The target is a beta-lactamase from Campylobacterota.

Target sequence: METTMENANKAFNEERYDVSFAMFNALAKEGYTDAIYLVGRHYKEGYGVEADHEKAISIWKRASKRGSLDAQYALLEITQTTTQCCKG

Starting minibinder sequence: SSAELRLRANKRMLRQLIKNKRADVKANGLDEMDSEEIADFRRKLDDLEAGIDGASAAEIAELIDQFLDLAIEFLKLLKKAEKARAAAQ

Structure prediction before any mutation:
């Protein structure tokens, strides 16, 4: 199966997350901004990889600087959910 | 356009996060401390908020990065305040 955004999205939609993670990583290395964003989603949710929010944030910062509005939204959303009041 | 709507939504959410962080400062009693660090932190939030209107997507990316740094700084200020309160006992 050729590593393209179309095939990576198909694997993701079929919940074959080990495949989609590998494909999106390869596409991200080629500079596909949407793939960078989607690698961050895999780390955020634990799709085919152990969940790691710090890694997701790091990756989404890269996509955001490349103009990904979805990555910007993801950064804002994850910050909102992780800055819950800690007052006991 | 769809992109313009998303950019406005991102700006709106960033404004809300800044507002929430100001509330966090007050809720943790940091506003009542006579501290240059707290005053400087509040100024950084104000400067960040002032930069949102008219910002491009690229500029918003930079402001989001700055906000994430401020969120980390806030946690450091909390730890410092906790240490100061413990020492005052």
């Amino acid at each position: 199966m050729e590593t393209t955004m179309e095939n990576a999205n198909k694997a993701f939609n079929e919940e074959r997350y080990d495949v989609s993670f590998a494909m999106f990583n390869a596409l991200a290395k080629e500079g596909y901004t949407d793939a960078i964003y989607l690698v961050g989603r895999h780390y955020k949710e634990g799709y085919g990889v152990e969940a790691d929010h710090e890694k997701a944030i790091s990756i989404w910062k890269r996509a955001s600087k490349r103009g990904s509005l979805d990555a910007q939204y993801a950064l804002l959303e994850i910050t909102q959910t992780t800055t819950q009041c800690c007052k006991g | 356009s769809s992109a313009e709507l998303r950019l406005r939504a991102n700006k709106r959410m960033l404004r809300q996060l800044i507002k929430n962080k100001r509330a966090d400062v007050k809720a943790n009693g940091l506003d009542e401390m006579d501290s240059e660090e707290i005053a400087d932190f509040r100024r950084k939030l104000d400067d960040l908020e002032a930069g949102i209107d008219g910002a491009s997507a690229a500029e918003i990316a930079e402001l989001i990065d700055q906000f994430l740094d401020l969120a980390i700084e806030f946690l450091k200020l909390l730890k410092k305040a906790e240490k100061a309160r413990a020492a005052a006992q």

All structures and binding effects described here were predicted by computation, and none is an experimental finding.

The first design combined R6Q and A61V, and came out far behind the starting binder in the prediction. In the binder's first helix, R6 had rested on target L69 and formed a salt bridge with target D70, while A61, in its third helix, lay against target S64. Glutamine lacks arginine's charge and valine needs more room than alanine, but the variant could not be placed reliably, and neither change could be blamed alone.

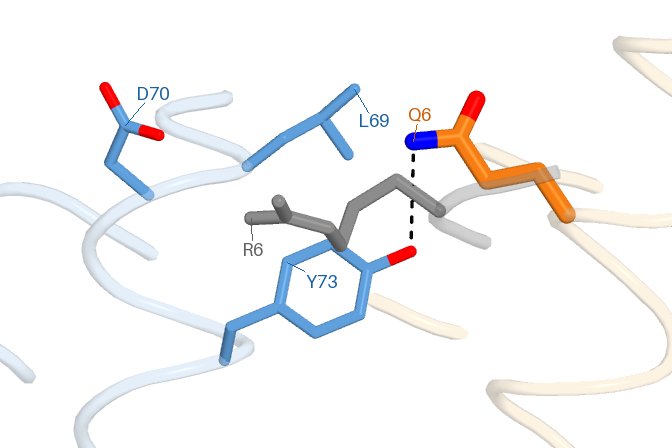
R6Q near target L69, D70 and Y73, with the old side chain gray, the new one orange and target residues blue. Each close-up shows one of several predicted models, with close polar atoms joined by dashes; some don't hold up in repeat predictions, and the text doesn't count them.

With I64L, the modelled interaction got weaker. Binder I64, in the third helix, had nestled against target Q72, L75 and L76. Leucine is similarly hydrophobic but branches farther from the backbone, so shape probably mattered, although the variant's position on the target was uncertain.

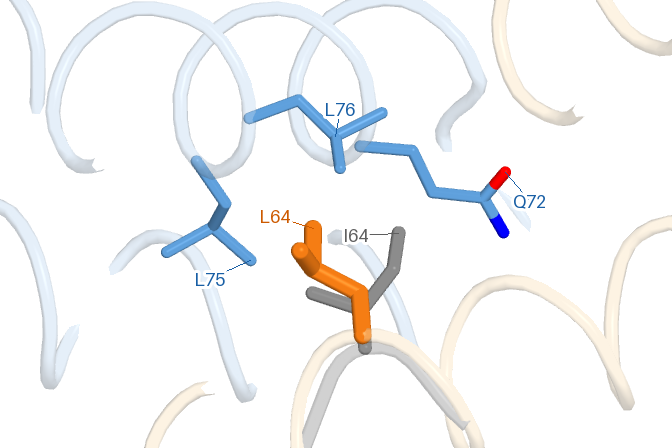
I64L, laid onto the earlier design's pose, with target Q72, L75 and L76.

Changing N10Y and M13Q together was computed to be highly unfavorable, and gave no dependable structure of the complex. Binder N10 had hydrogen-bonded to target Q72 and the backbone of L69 while touching Y73 and L76. One turn along the first helix, M13 had covered target Y73, L76 and E77. Either the bulk of tyrosine or the polarity of glutamine could have disrupted this patch.

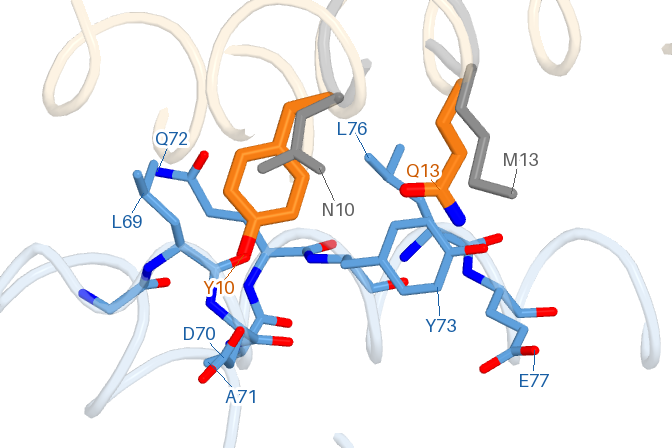
N10Y and M13Q, laid onto the earlier design's pose, with target S68 through E77.

For I60Y, the predicted effect was strongly negative. The binder's isoleucine, in the third helix, had only grazed target Q72. Tyrosine brought both a large ring and a polar hydroxyl, and without a trustworthy pose it was unclear which was responsible.

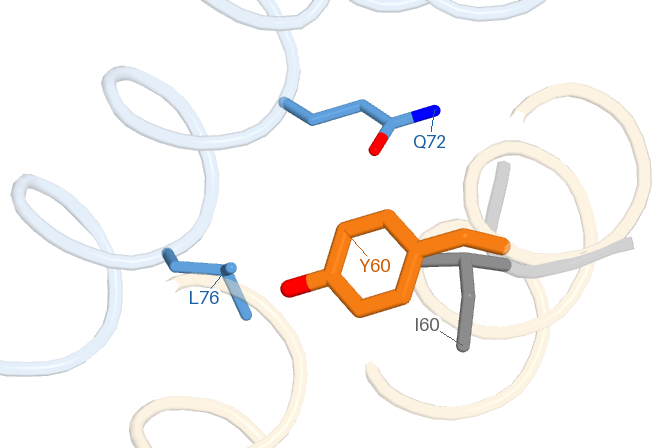
I60Y, laid onto the earlier design's pose, with target Q72 and L76.

The N10D design came out behind in the prediction. The binder adopted a different pose, in which D10 made no lasting contact with the target. Aspartate is close to asparagine in size, but it is charged and cannot donate a side-chain hydrogen bond, which suggested that the target's L69 backbone needed a donor here.

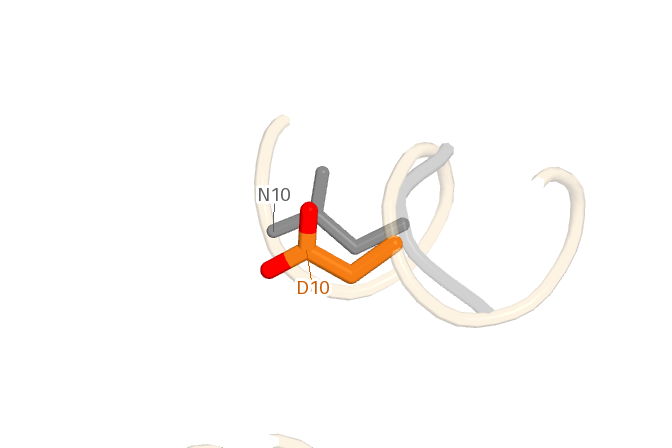
N10D, with the old binder laid onto the new pose and no target residue close enough to draw.

A57Q was computed to be unfavorable. The backbone of binder A57, early in the third helix, had hydrogen-bonded to target Q72, whereas Q57 held no stable contact. The binder shifted, gaining a hydrogen bond from K21 to the target's T79 backbone, packing between L68 and target L75, and a salt bridge from D69 to target K61. These apparently did not repay the loss of R6's contacts with target L69 and D70 and of N10's bond to the L69 backbone.

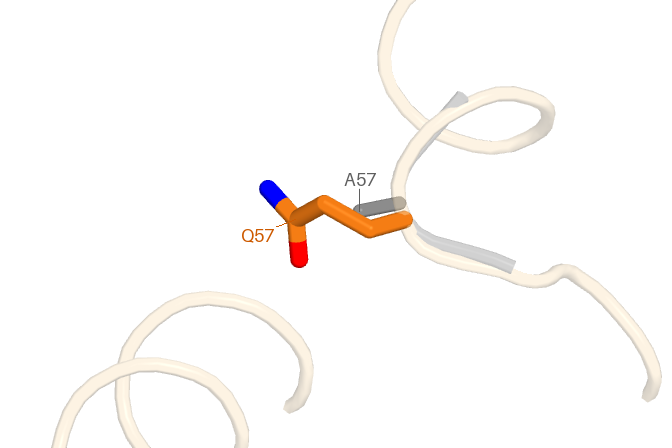
A57Q, with the old binder laid onto the new pose and no target residue within drawing range.

N10S made the modelled interaction weaker and left the binding geometry in doubt. Serine can donate a hydrogen bond, but it may have been too short to span target Q72 and the L69 backbone as the binder's asparagine amide had.

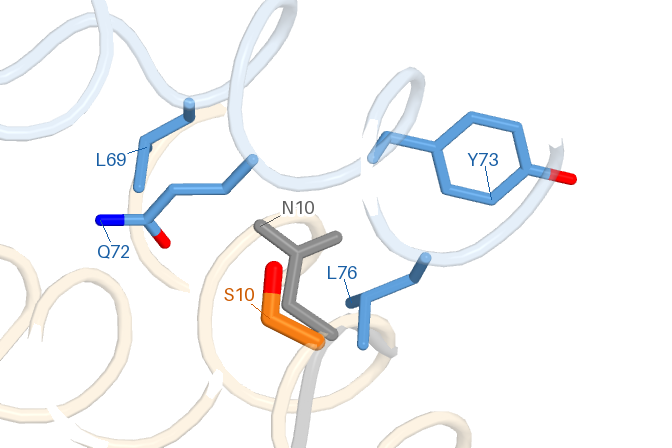
N10S, laid onto the earlier design's pose, with target L69, Q72, Y73 and L76.

A71V came out ahead in the prediction, and this design became the parent sequence. Neither alanine nor valine at this third-helix position touched the target consistently, so the contacts did not explain the gain. Some later models placed binder V71 against target T79, hinting at a little extra nonpolar packing.

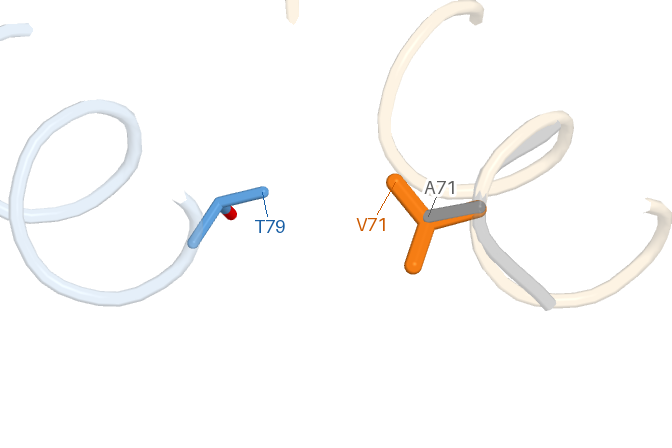
A71V beside target T79.

The pair L14I and D24Q had a large negative predicted effect relative to the new parent sequence. In the first helix, binder L14 had leaned on target L76, while D24 just brushed target T83. Altered branching at position 14 was a plausible cause, but the changes were not separated and the pose was unreliable.

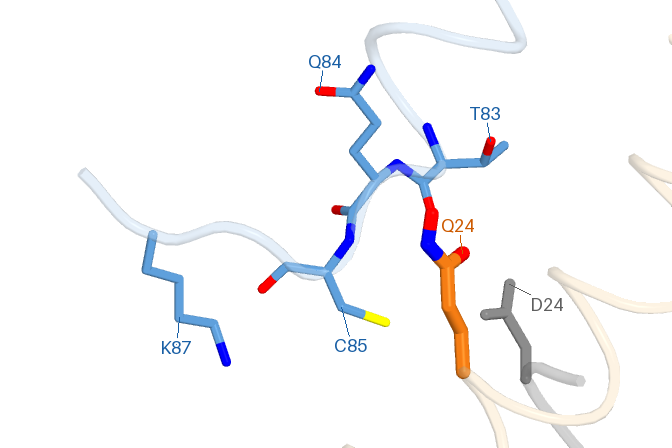
D24Q with target T83, Q84, C85 and K87.

With I64P, the modelled interaction became much weaker, and no convincing complex emerged. Proline lacks the backbone NH that a helix needs, so it probably distorted the binder's third helix besides giving up isoleucine's fit against target Q72, L75 and L76.

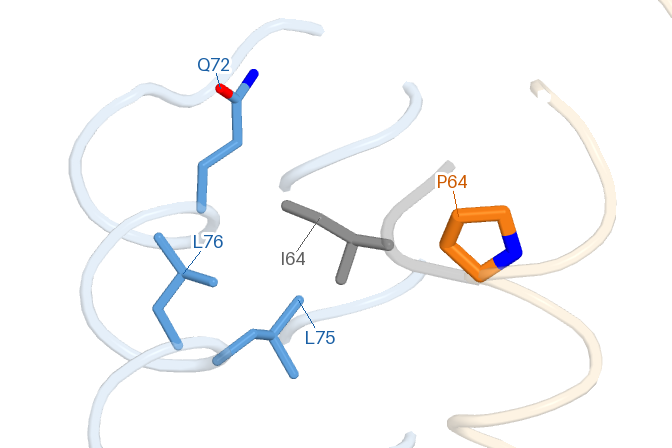
I64P with target Q72, L75 and L76.

The predicted effect of A57P was negative. The binder's backbone hydrogen bond to target Q72 survived, so the contacts offered no explanation. Proline's restricted backbone may have been a poor match for this part of the helix.

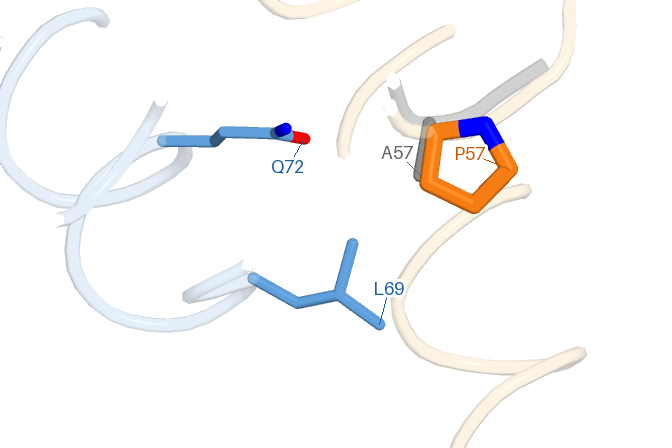
A57P with target L69 and Q72.

L68F came out behind the parent sequence in the prediction. In the third helix, binder L68 had lain against target K61, and the ring reached L75 and T79 as well. However, the binder moved. Its K21 and V71 gained contacts with target T79, and its D69 paired with target K61, but R6 lost its salt bridge to target D70, L7 left target L69, and N10 lost its bond to that residue's backbone. As with A57Q, gains elsewhere seemed not to compensate for loosening the first helix.

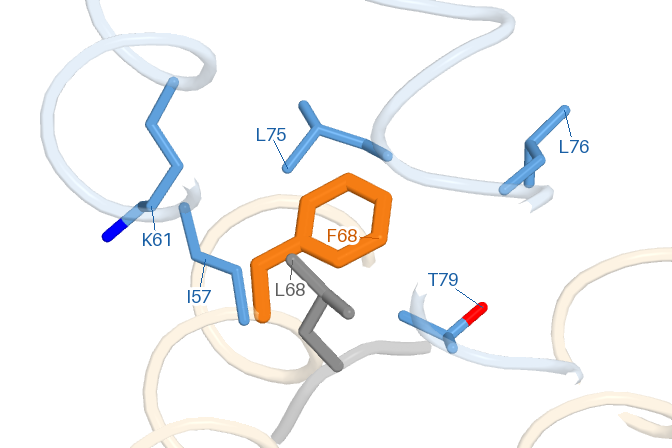
L68F with target I57, K61, L75, L76 and T79.

Together, D24V and E62G were computed to be roughly neutral, and the parent sequence was kept. Binder D24 and E62 had only skimmed target T83 and K65, respectively, and their replacements made no persistent contact, while binder V71 settled against target T79. Both acidic side chains appeared dispensable, though opposing effects could have cancelled.

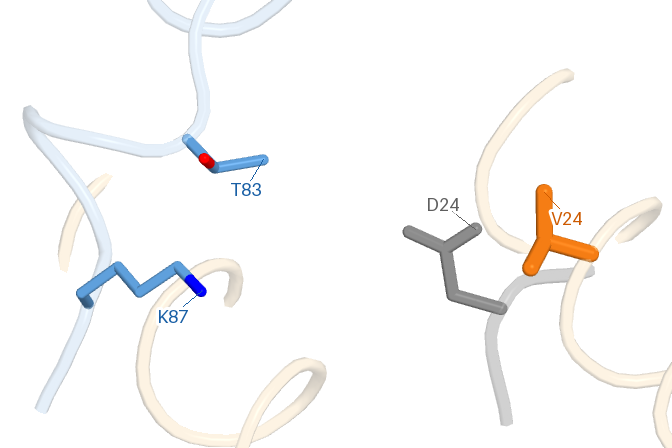
D24V with target T83 and K87.

With D34N and A57L, the modelled interaction got stronger, and both changes were carried forward. Binder position 34, in a loop, had no regular target contact before or after. L57 kept the backbone hydrogen bond to target Q72 and added packing against target G67 and L69, although binder N10 lost touch with target Y73 in this model. A flexible hydrophobic side chain plausibly suited that surface better than polar glutamine or rigid proline, but leucine's contribution was not isolated.

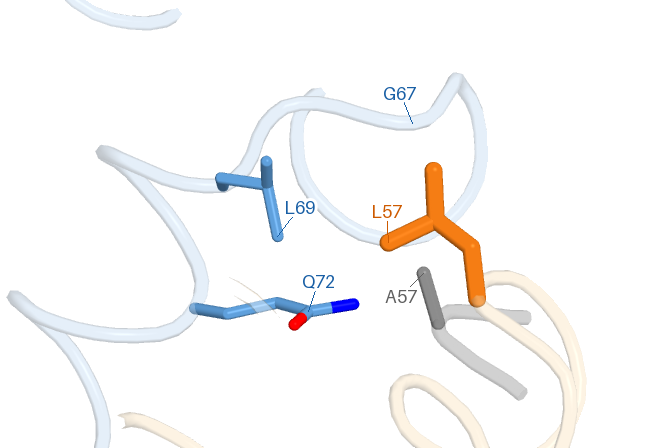
A57L with target G67, L69 and Q72.

I60F was computed to be favorable and joined the parent sequence. Where the binder's isoleucine had scarcely reached target Q72, phenylalanine packed against both Q72 and L76, while binder D65 lost its packing on target K61. The ring probably filled spare space beside a nonpolar surface. The contrast with I60Y suggested that a hydroxyl was unwelcome there, although tyrosine had been tried in an earlier parent sequence.

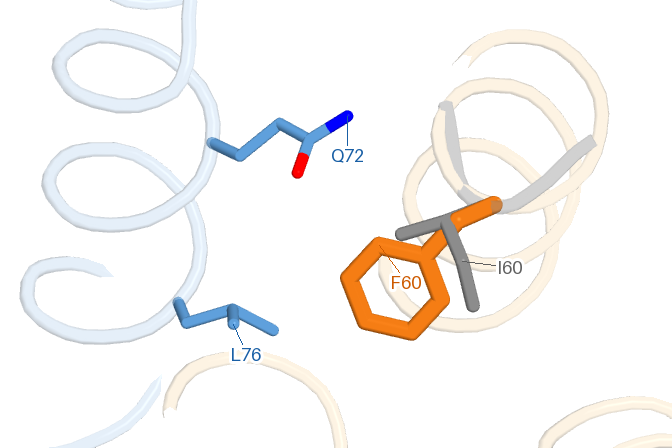
I60F with target Q72 and L76.

For R6F, the predicted effect was negative. The binder's new ring touched target L69, D70 and Y73, but could not form arginine's salt bridge with D70. Charge pairing appeared to be worth more here than broader packing.

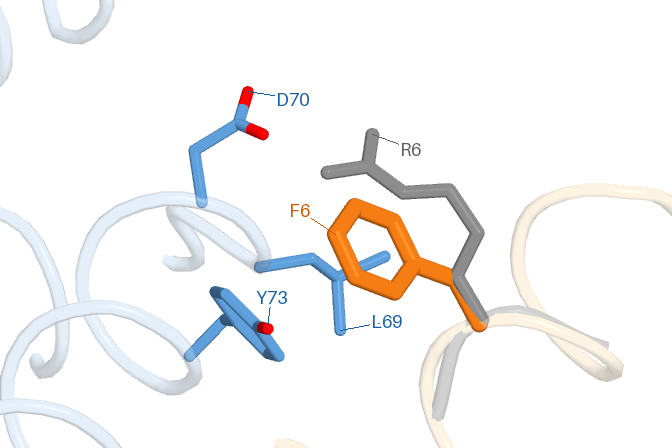
R6F with target L69, D70 and Y73.

The best design overall carried D34N, A57L, I60F and A71V. It came out far ahead of the starting binder in the prediction, with a confidently modelled interface.

Final sequence: SSAELRLRANKRMLRQLIKNKRADVKANGLDEMNSEEIADFRRKLDDLEAGIDGASLAEFAELIDQFLDLVIEFLKLLKKAEKARAAAQ

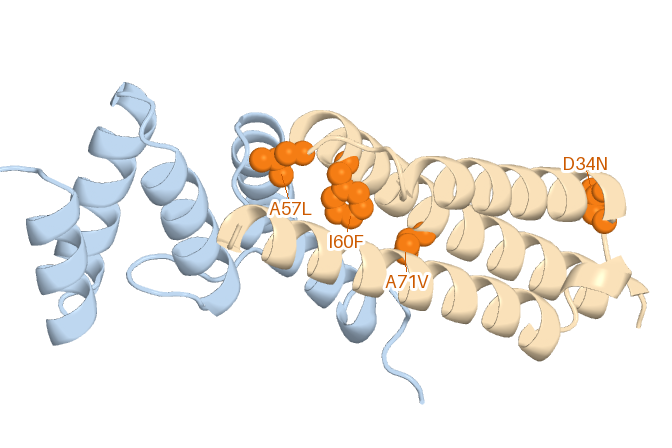
The final complex, with the target pale blue, the binder pale orange and side chains that differ from the start as orange spheres.

Against this target, the predictions favored a binder whose first and third helices combine precise polar contacts with hydrophobic packing around target L76. In the first helix, that meant a positive charge at position 6 for target D70, and asparagine at 10 for target Q72 and the L69 backbone. Binder L7 covered target L69, and M13, L14 and L17 gathered around target L76, though their individual importance was not established.

In the third helix, the predictions favored isoleucine at 64, phenylalanine at 60, valine at 71 near target T79, and leucine at 68 against target K61. Leucine at 57, beside target G67 and L69, was favored in combination with D34N. Binder A61, D65 and F67 completed this face against target S64, K65 and T79, respectively.

The predictions argued against replacing R6, N10 or I64 with any of the residues tried, and against proline at 57 or 64, glutamine at 57 and tyrosine at 60. They also disfavored added bulk, such as phenylalanine at 68, when it drew the binder's first helix away from target L69 and D70.